Nanobody design against chemical-damaging agent resistance protein C

The nanobody covers a surface of chemical-damaging agent resistance protein C made of strands and neighbouring loops, where acidic side chains lie among leucines and valines. All structures and binding effects described here come from computation rather than experiment.

Target sequence: MSPMAKGANIALQRELPNLTGVVFGVDWETGGERVLDDNLTLLTVLVGANGQALSPQHVVYFNQLVSADLSTAQLEQALGSDDEQVEVELSEVPDEVAKVVFVLYLSEGSGSSRHLGQLKSLVVRLLNLDGGASIISSVDLADDLTSESALKLAELYRHAGQWKLRVLGMGYSSGLAGVAKEYGVPL

Starting nanobody: QVQLVESGGGSVQAGGSLRLSCVASGDIDLVNIYGWFRQAPGKEREGVAALSKSGDVLYYADSVKGRFTVSLDNAKNTVYLQMNSLKPEDTALYYCAARILRLGADEPPPGSTYWGQGTQVTVSA

Folding the sequences together gives this model.
């Protein structure tokens, strides 16, 4: 299957009718730059129909490894080549959640001299939670980045009672603060 | 399969305390997260607290912060919820939950989350 371009979407359950859950994986390459590597963070937000996180406990990252509803959990240690992985048991995601949004950001500890444009490559993928088979992977999302310190990678969303994935690659010039403002999360 | 059995519910006056217990058995090596949930009559089920299998607290609901404490005794495979300064609004059926890691597990059981039957907590004004 060809890599998904920015803006592309896929109807997951049309492709895989028995799909109950997925793993969202992020594979970045920093070229060995340790400060950059040490400060990259995957953030997952469970977003309601009003465009806001359902609550502060519906945000998943290294300091809160599971959503309050338990459907979404970040692995403490990613398997295989991914740097971070998040399990989403789609069948257990509450009806109030309109979408699950995946964001990569650089923490404030990296300083103003670090940004996502320094990445050598950035690819996301989706695995079937049952057995770990690859469903999709993206094109390199780092190609167009310059000074951004946060990037909306992709989102899972419901359409006509089924789950879809959209690849985004949308940068935030204001970094994590822009993400927090958009989704109403206290980071 | 993971089996969860809650206990410790009951009736108490406002301002009182209760301690809930949840004994886990079965395929507990697959569990990475334990949680407490509650459902009041006419309301949706809500998350109360969760912790990792290593005992680290992952979250508390805002409505219970400072009043409730979740903990784990791995030697007894038992999750506790200490509930202090109870209010009538805390009246609910309280459920224990366990979430398993499915990626990389040999023959994982179906679904990611397992639930107990619940234990009733009733707080009188």
């Amino acid at each position: 299957m060809s890599p998904m371009a920015k803006g592309a979407n896929i109807a997951l359950q049309r492709e895989l009718p028995n799909l109950t859950g997925v793993v969202f994986g992020v594979d970045w390459e920093t070229g060995g730059e340790r400060v950059l590597d040490d400060n990259l963070t995957l953030l997952t937000v469970l977003v309601g129909a009003n465009g806001q996180a359902l609550s502060p406990q519906h945000v998943v990252y290294f300091n809160q490894l599971v959503s309050a509803d338990l459907s979404t959990a970040q692995l403490e240690q990613a398997l295989g080549s991914d740097d971070e992985q998040v399990e989403v048991e789609l069948s257990e995601v509450p009806d109030e959640v309109a979408k699950v949004v995946f964001v990569l950001y650089l923490s404030e500890g990296s300083g103003s001299s670090r940004h996502l444009g320094q990445l050598k490559s950035l690819v996301v993928r989706l695995l079937n939670l049952d057995g770990g088979a690859s469903i999709i992977s993206s094109v390199d999302l780092a190609d167009d980045l310059t000074s951004e310190s946060a990037l909306k990678l992709a989102e899972l969303y419901r359409h006509a009672g089924q789950w879809k994935l959209r690849v985004l690659g949308m940068g935030y010039s204001s970094g994590l603060a822009g993400v927090a403002k958009e989704y109403g999360v206290p980071l | 399969q993971v089996q969860l059995v809650e206990s410790g519910g009951g009736s108490v006056q406002a301002g009182g305390s209760l301690r809930l217990s949840c004994v886990a058995s079965g395929d507990i090596d697959l569990v990475n997260i334990y949680g407490w949930f509650r459902q009041a009559p006419g309301k949706e089920r809500e998350g109360v607290a969760a912790l990792s299998k290593s005992g680290d607290v992952l979250y508390y609901a805002d409505s219970v912060k400072g009043r409730f404490t979740v903990s784990l005794d791995n030697a007894k495979n038992t999750v506790y919820l200490q509930m202090n300064s109870l209010k009538p609004e805390d009246t609910a059926l309280y459920y224990c939950a366990a979430r398993i890691l499915r990626l990389g597990a040999d023959e994982p059981p179906p679904g990611s989350t397992y639930w107990g039957q619940g234990t009733q907590v009733t707080v009188s004004a």

Numbering is sequential along each chain and follows no antibody scheme. At the start, the binder's CDR3 meets target E87, E89 and E92, while CDR1, CDR2 and framework residue F37 cover the target loop from V66 to L70. Each trial makes replacements in the parent, the best nanobody so far, and is compared with it.

Trial 1. With A50G in CDR2 and R99S and S112P in CDR3, predicted binding is far weaker. No reliable complex emerges. Serine cannot keep binder R99's salt bridge to target E87, and proline lacks the hydroxyl and backbone NH of S112, which hydrogen-bonds to target E89 and E92. Either loss could matter.

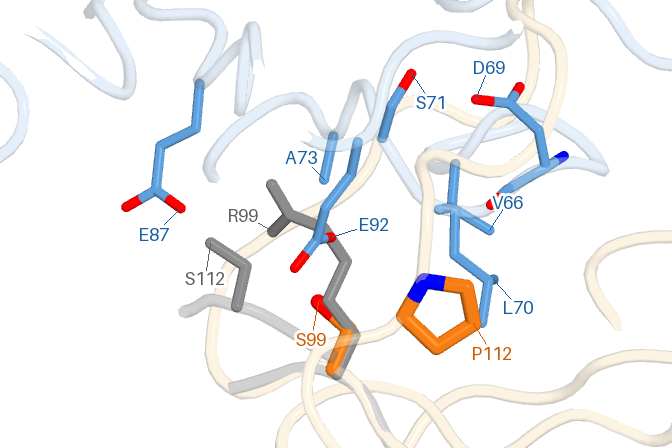
R99S and S112P laid onto the parent's pose near target L70, E87 and E92, with old side chains gray, new ones orange and target residues blue. The close-ups each come from a single predicted structure, whose polar contacts are dashed; the text counts only contacts that most of the models share.

Trial 2. Combining I33W in CDR1 with L103W and S112H in CDR3 has a strongly negative predicted effect. In the parent, I33 rests on target V66, and L103 on target V23 and L79. The tryptophans may crowd these sites, but the variant's placement is too uncertain to tell.

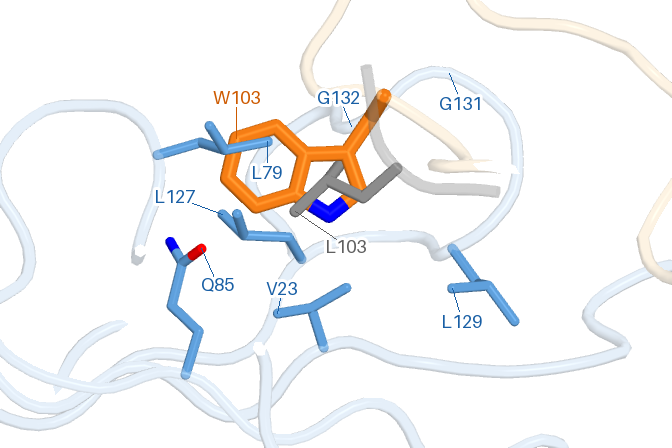
L103W with target V23, L79 and L127.

Trial 3. After I33L and the CDR2 replacements L58K and Y59S, predicted binding is reduced. Binder L33 still meets target V66, but K58 leaves it and only grazes target N63. S59 gives up tyrosine's packing against target Q57, V66 and A68 and its hydrogen bond to the A68 backbone, suggesting that this patch prefers nonpolar cover. Binder T113 also loses its backbone hydrogen bond to target E92.

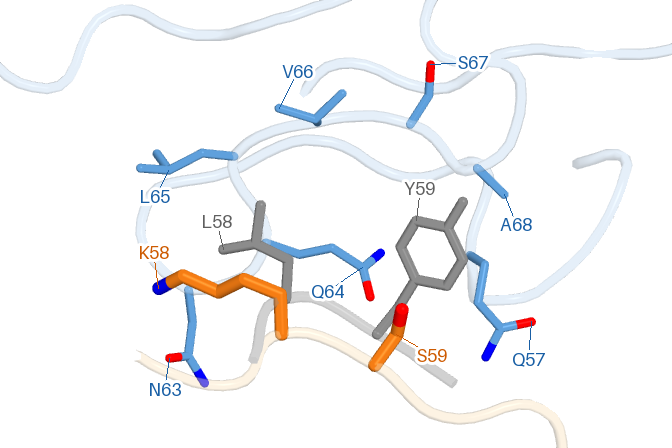
Y59S and L58K with target Q57, N63, V66 and A68.

Trial 4. The CDR3 variant L101T, R102G is expected to be a much weaker binder, and its position on the target is unresolved. In the parent, L101 touches target L75, while R102 forms salt bridges with target E89 and D130 and lies against L129. Glycine has no side chain to take over that role.

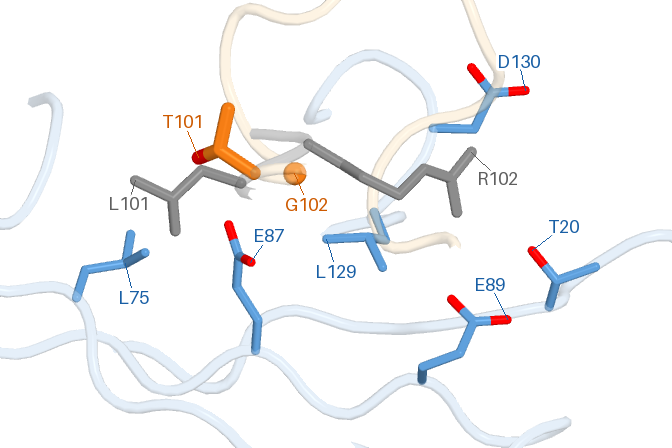
R102G and L101T with target L75, E89, L129 and D130.

Trial 5. With I100Y, L101I and G111F, all in CDR3, the modelled interface deteriorates sharply, leaving no dependable pose. The parent's I100 only brushes target E87, and its G111 target E89 and E92, so lost contacts do not readily explain the result.

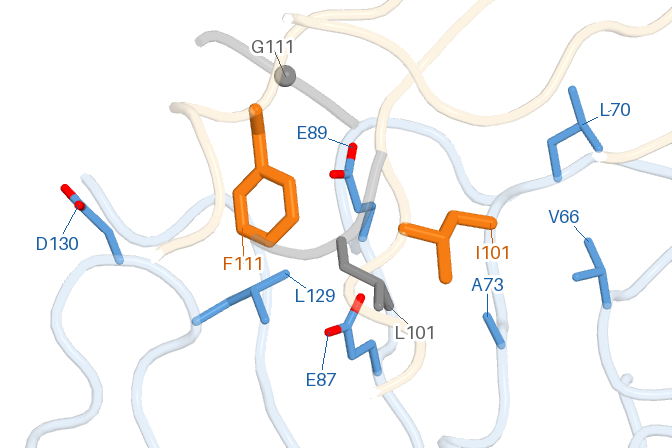
G111F and L101I with target A73, E87 and E89.

Trial 6. R99M, S112Y and T113H in CDR3 leave predicted binding greatly reduced, with no settled complex. Methionine removes the charge facing target E87, and the two rings may fit poorly where small hydroxyl residues hydrogen-bond to target E89 and E92.

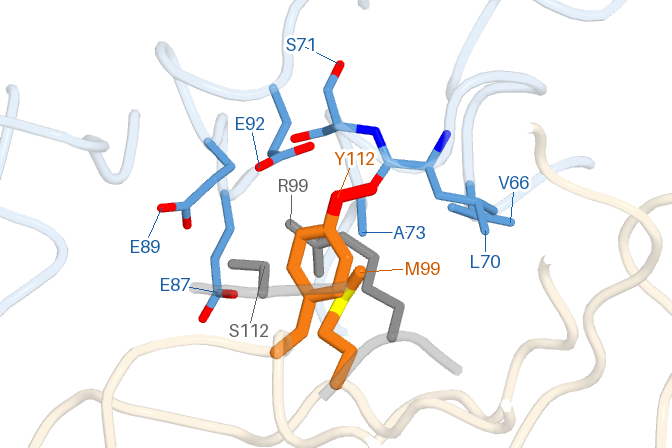
R99M and S112Y with target E87, E89 and E92.

Trial 7. For R99L with L101I, the predicted effect is strongly negative. The variant cannot be placed reliably. Leucine can reproduce neither binder R99's salt bridge to target E87 nor its hydrogen bonds to the backbone of target L70 and S71. That is a plausible cause, although L101I may contribute.

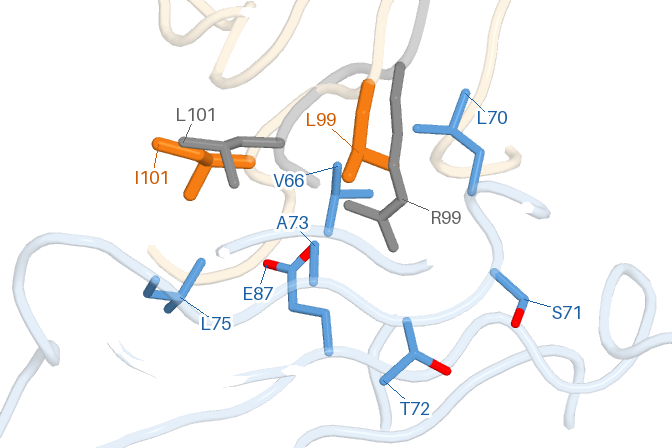
R99L and L101I with target L70, S71, L75 and E87.

Trial 8. L58F and Y59M leave predicted binding essentially unchanged, and the parent is kept. Binder residue 58 trades target V66 for Q64 and L65, while M59 retains only target Q57. The new packing may offset what is lost.

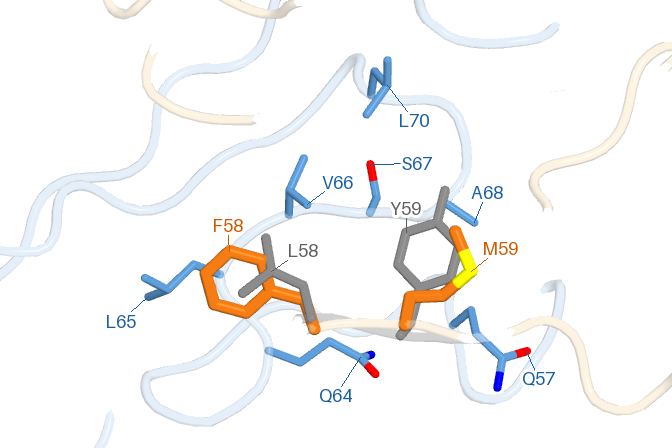
Y59M and L58F with target Q57, Q64, L65 and V66.

Trial 9. Pairing Y59L with G104S in CDR3 makes predicted binding much weaker. No trustworthy pose is available to explain why. Leucine cannot form tyrosine's hydrogen bond to target A68, and serine might restrict the binder's backbone where glycine skims target L79.

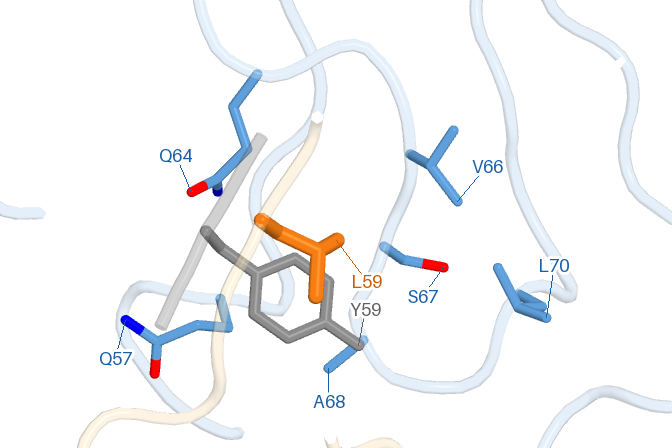
Y59L with target Q57, V66 and A68.

Trial 10. Pairing Y59L with L103Y makes predicted binding much stronger, and this variant becomes the parent. Binder Y103 keeps leucine's contacts with target V23 and L79 and its backbone hydrogen bond to E87. It also reaches target L75 and L127, apparently filling this hydrophobic patch better. Binder L59 still covers target Q57, V66 and A68 without the hydrogen bond, so leucine here is unlikely to explain trial 9 alone. Elsewhere, binder D62 and R102 gain hydrogen bonds to target Q57 and T20 respectively, and L101 shifts from target L75 to E87. Neither replacement is tested alone, so the credit cannot be divided.

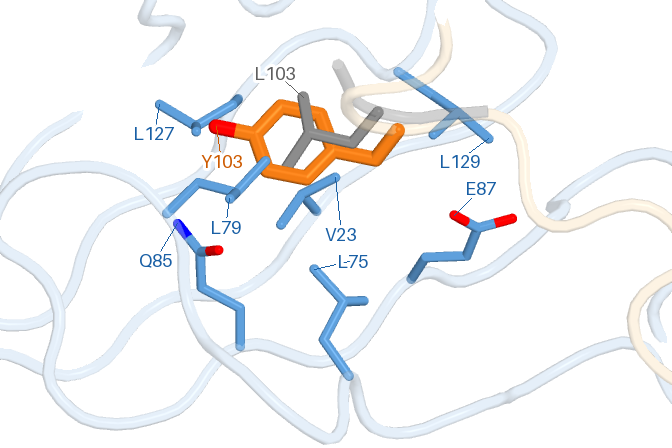
L103Y with target V23, L75, L79 and L127.

Trial 11. With R102S and S112R, the modelled interface deteriorates greatly. Binder S102 keeps only the backbone hydrogen bond to target E87. R112 takes over the contacts with target T20, L129 and D130, but the salt bridge to E89 disappears, as do hydrogen bonds from binder 112 and 113 to the target's E89 and E92 pair. Moving the arginine seems a poor substitute for the original network.

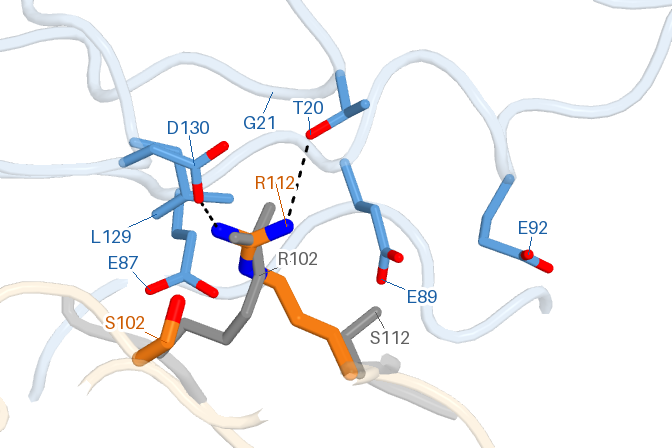
R102S and S112R with target T20, E89, E92 and D130.

Trial 12. The variant carrying R102L and S112F is expected to be a far weaker binder and finds no convincing pose. Both replacements put nonpolar groups where the parent meets target E89, E92 and D130, probably depriving those acids of partners.

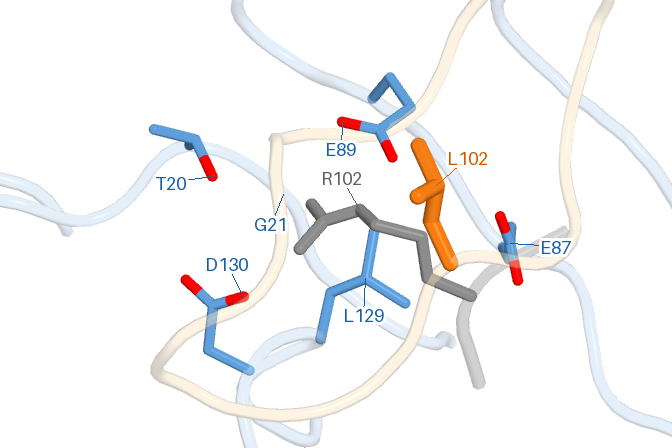
R102L laid onto the parent's pose near target T20, E89 and D130.

Trial 13. L59I, L101Y and S112M together sharply reduce predicted binding. The binding geometry is uncertain. Methionine lacks the hydroxyl that binder S112 offers target E89 and E92, and tyrosine may be too large where L101 meets target A73 and E87. Isoleucine also changes the shape presented to target V66.

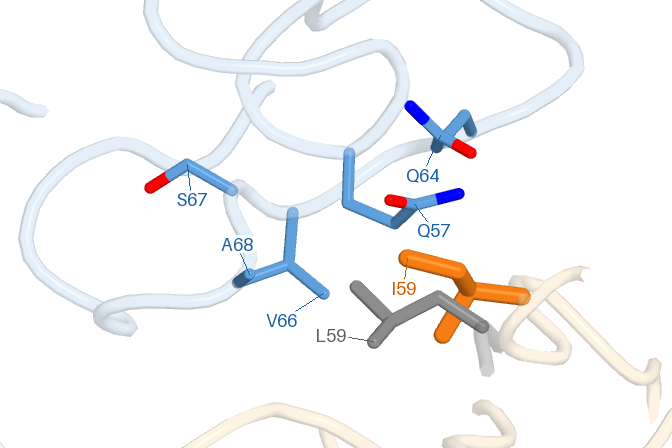
L59I with target Q57, V66 and A68.

Trial 14. For V31I in CDR1 with G104I, the predicted effect is positive, and both are carried forward. Where glycine hardly reaches target L79, binder I104 packs against both L75 and L79, extending the nonpolar cover beside Y103. Binder residue 31 makes no lasting contact before or after, so G104I is the likelier contributor, though it is not isolated.

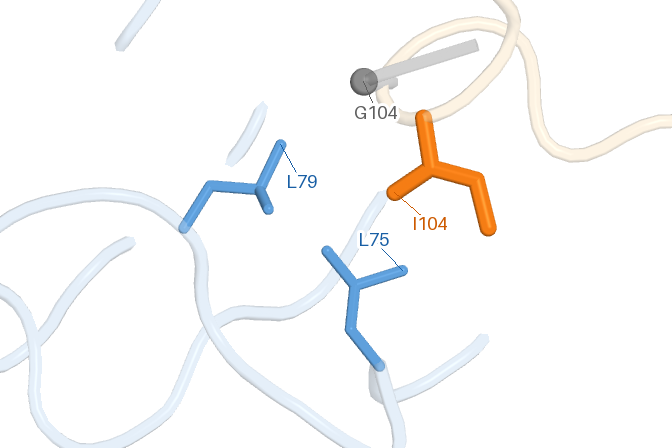
G104I with target L75 and L79.

Trial 15. With Y103F and S112K, predicted binding is far weaker and the complex is poorly defined. Phenylalanine drops the hydroxyl from a ring that contacts target Q85 and G132 as well as the hydrophobic patch. Lysine complements target E89 and E92 in charge but may be too long for serine's place. Either change could be responsible.

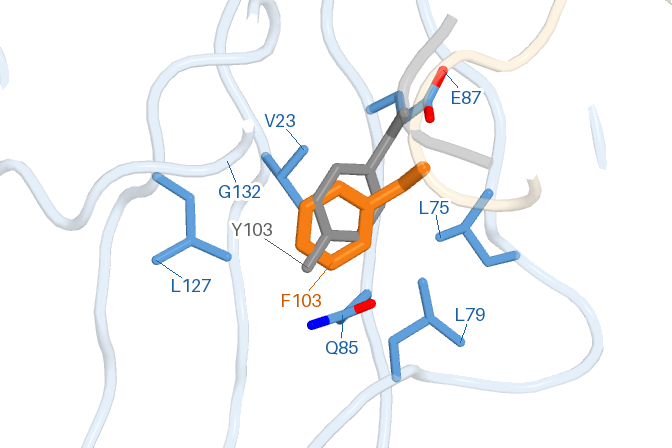
Y103F with target V23, L79, Q85 and G132.

Trial 16. With S52L in CDR2, R99K and G111T, predicted binding is improved, and all three are kept. Binder K99 loses the hydrogen bond to target S71 but preserves the E87 salt bridge and the L70 contacts, suggesting that charge matters more here than arginine itself. Binder L52 lightly touches target L65 and E76, L58 gains packing against target L65, and T111 has no persistent contact. These contacts do not single out the source of the gain.

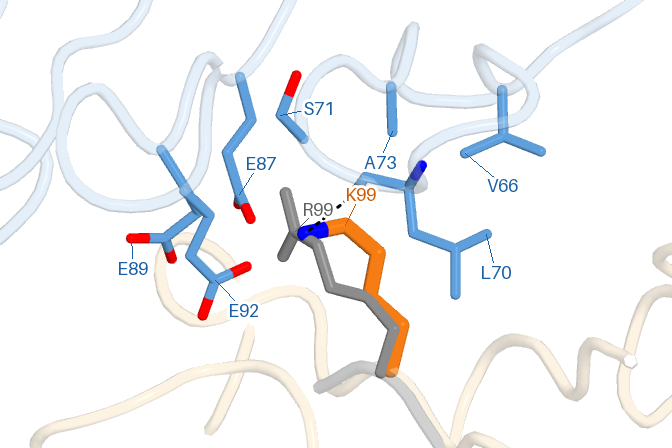
R99K with target L70, S71 and E87.

The best design overall is the trial 16 variant, carrying V31I, S52L, Y59L, R99K, L103Y, G104I and G111T. Its interface is modelled with confidence, and it is expected to be a much stronger binder than the starting nanobody.

Final sequence: QVQLVESGGGSVQAGGSLRLSCVASGDIDLINIYGWFRQAPGKEREGVAALLKSGDVLLYADSVKGRFTVSLDNAKNTVYLQMNSLKPEDTALYYCAAKILRYIADEPPPTSTYWGQGTQVTVSA

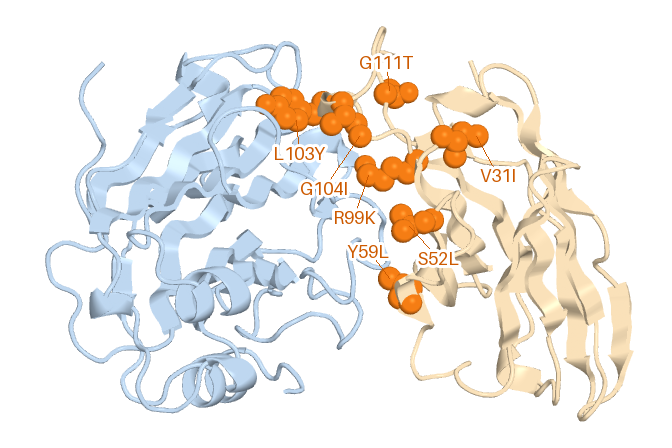
The final complex, with the target pale blue, the binder pale orange and side chains that differ from the start as orange spheres.

The predictions favor a CDR3 that matches both the acidic and the hydrophobic parts of this surface. That means lysine or arginine at binder 99 for target E87, arginine at 102 for target E89 and D130, and small hydroxyl residues at 112 and 113 for target E89 and E92. Tyrosine at 103 and isoleucine at 104 together cover target V23, L75, L79 and L127. In CDR2, nonpolar side chains at 58 and 59 suit the loop around target V66.

The predictions disfavor removing the charge at binder 99 or 102, replacing S112 with proline or a larger residue, and putting lysine and serine at 58 and 59. Tryptophan and phenylalanine at 103 also appear only in variants with much weaker predicted binding, though always alongside a change at 112. Because every trial combines replacements, these preferences for single positions remain inferences.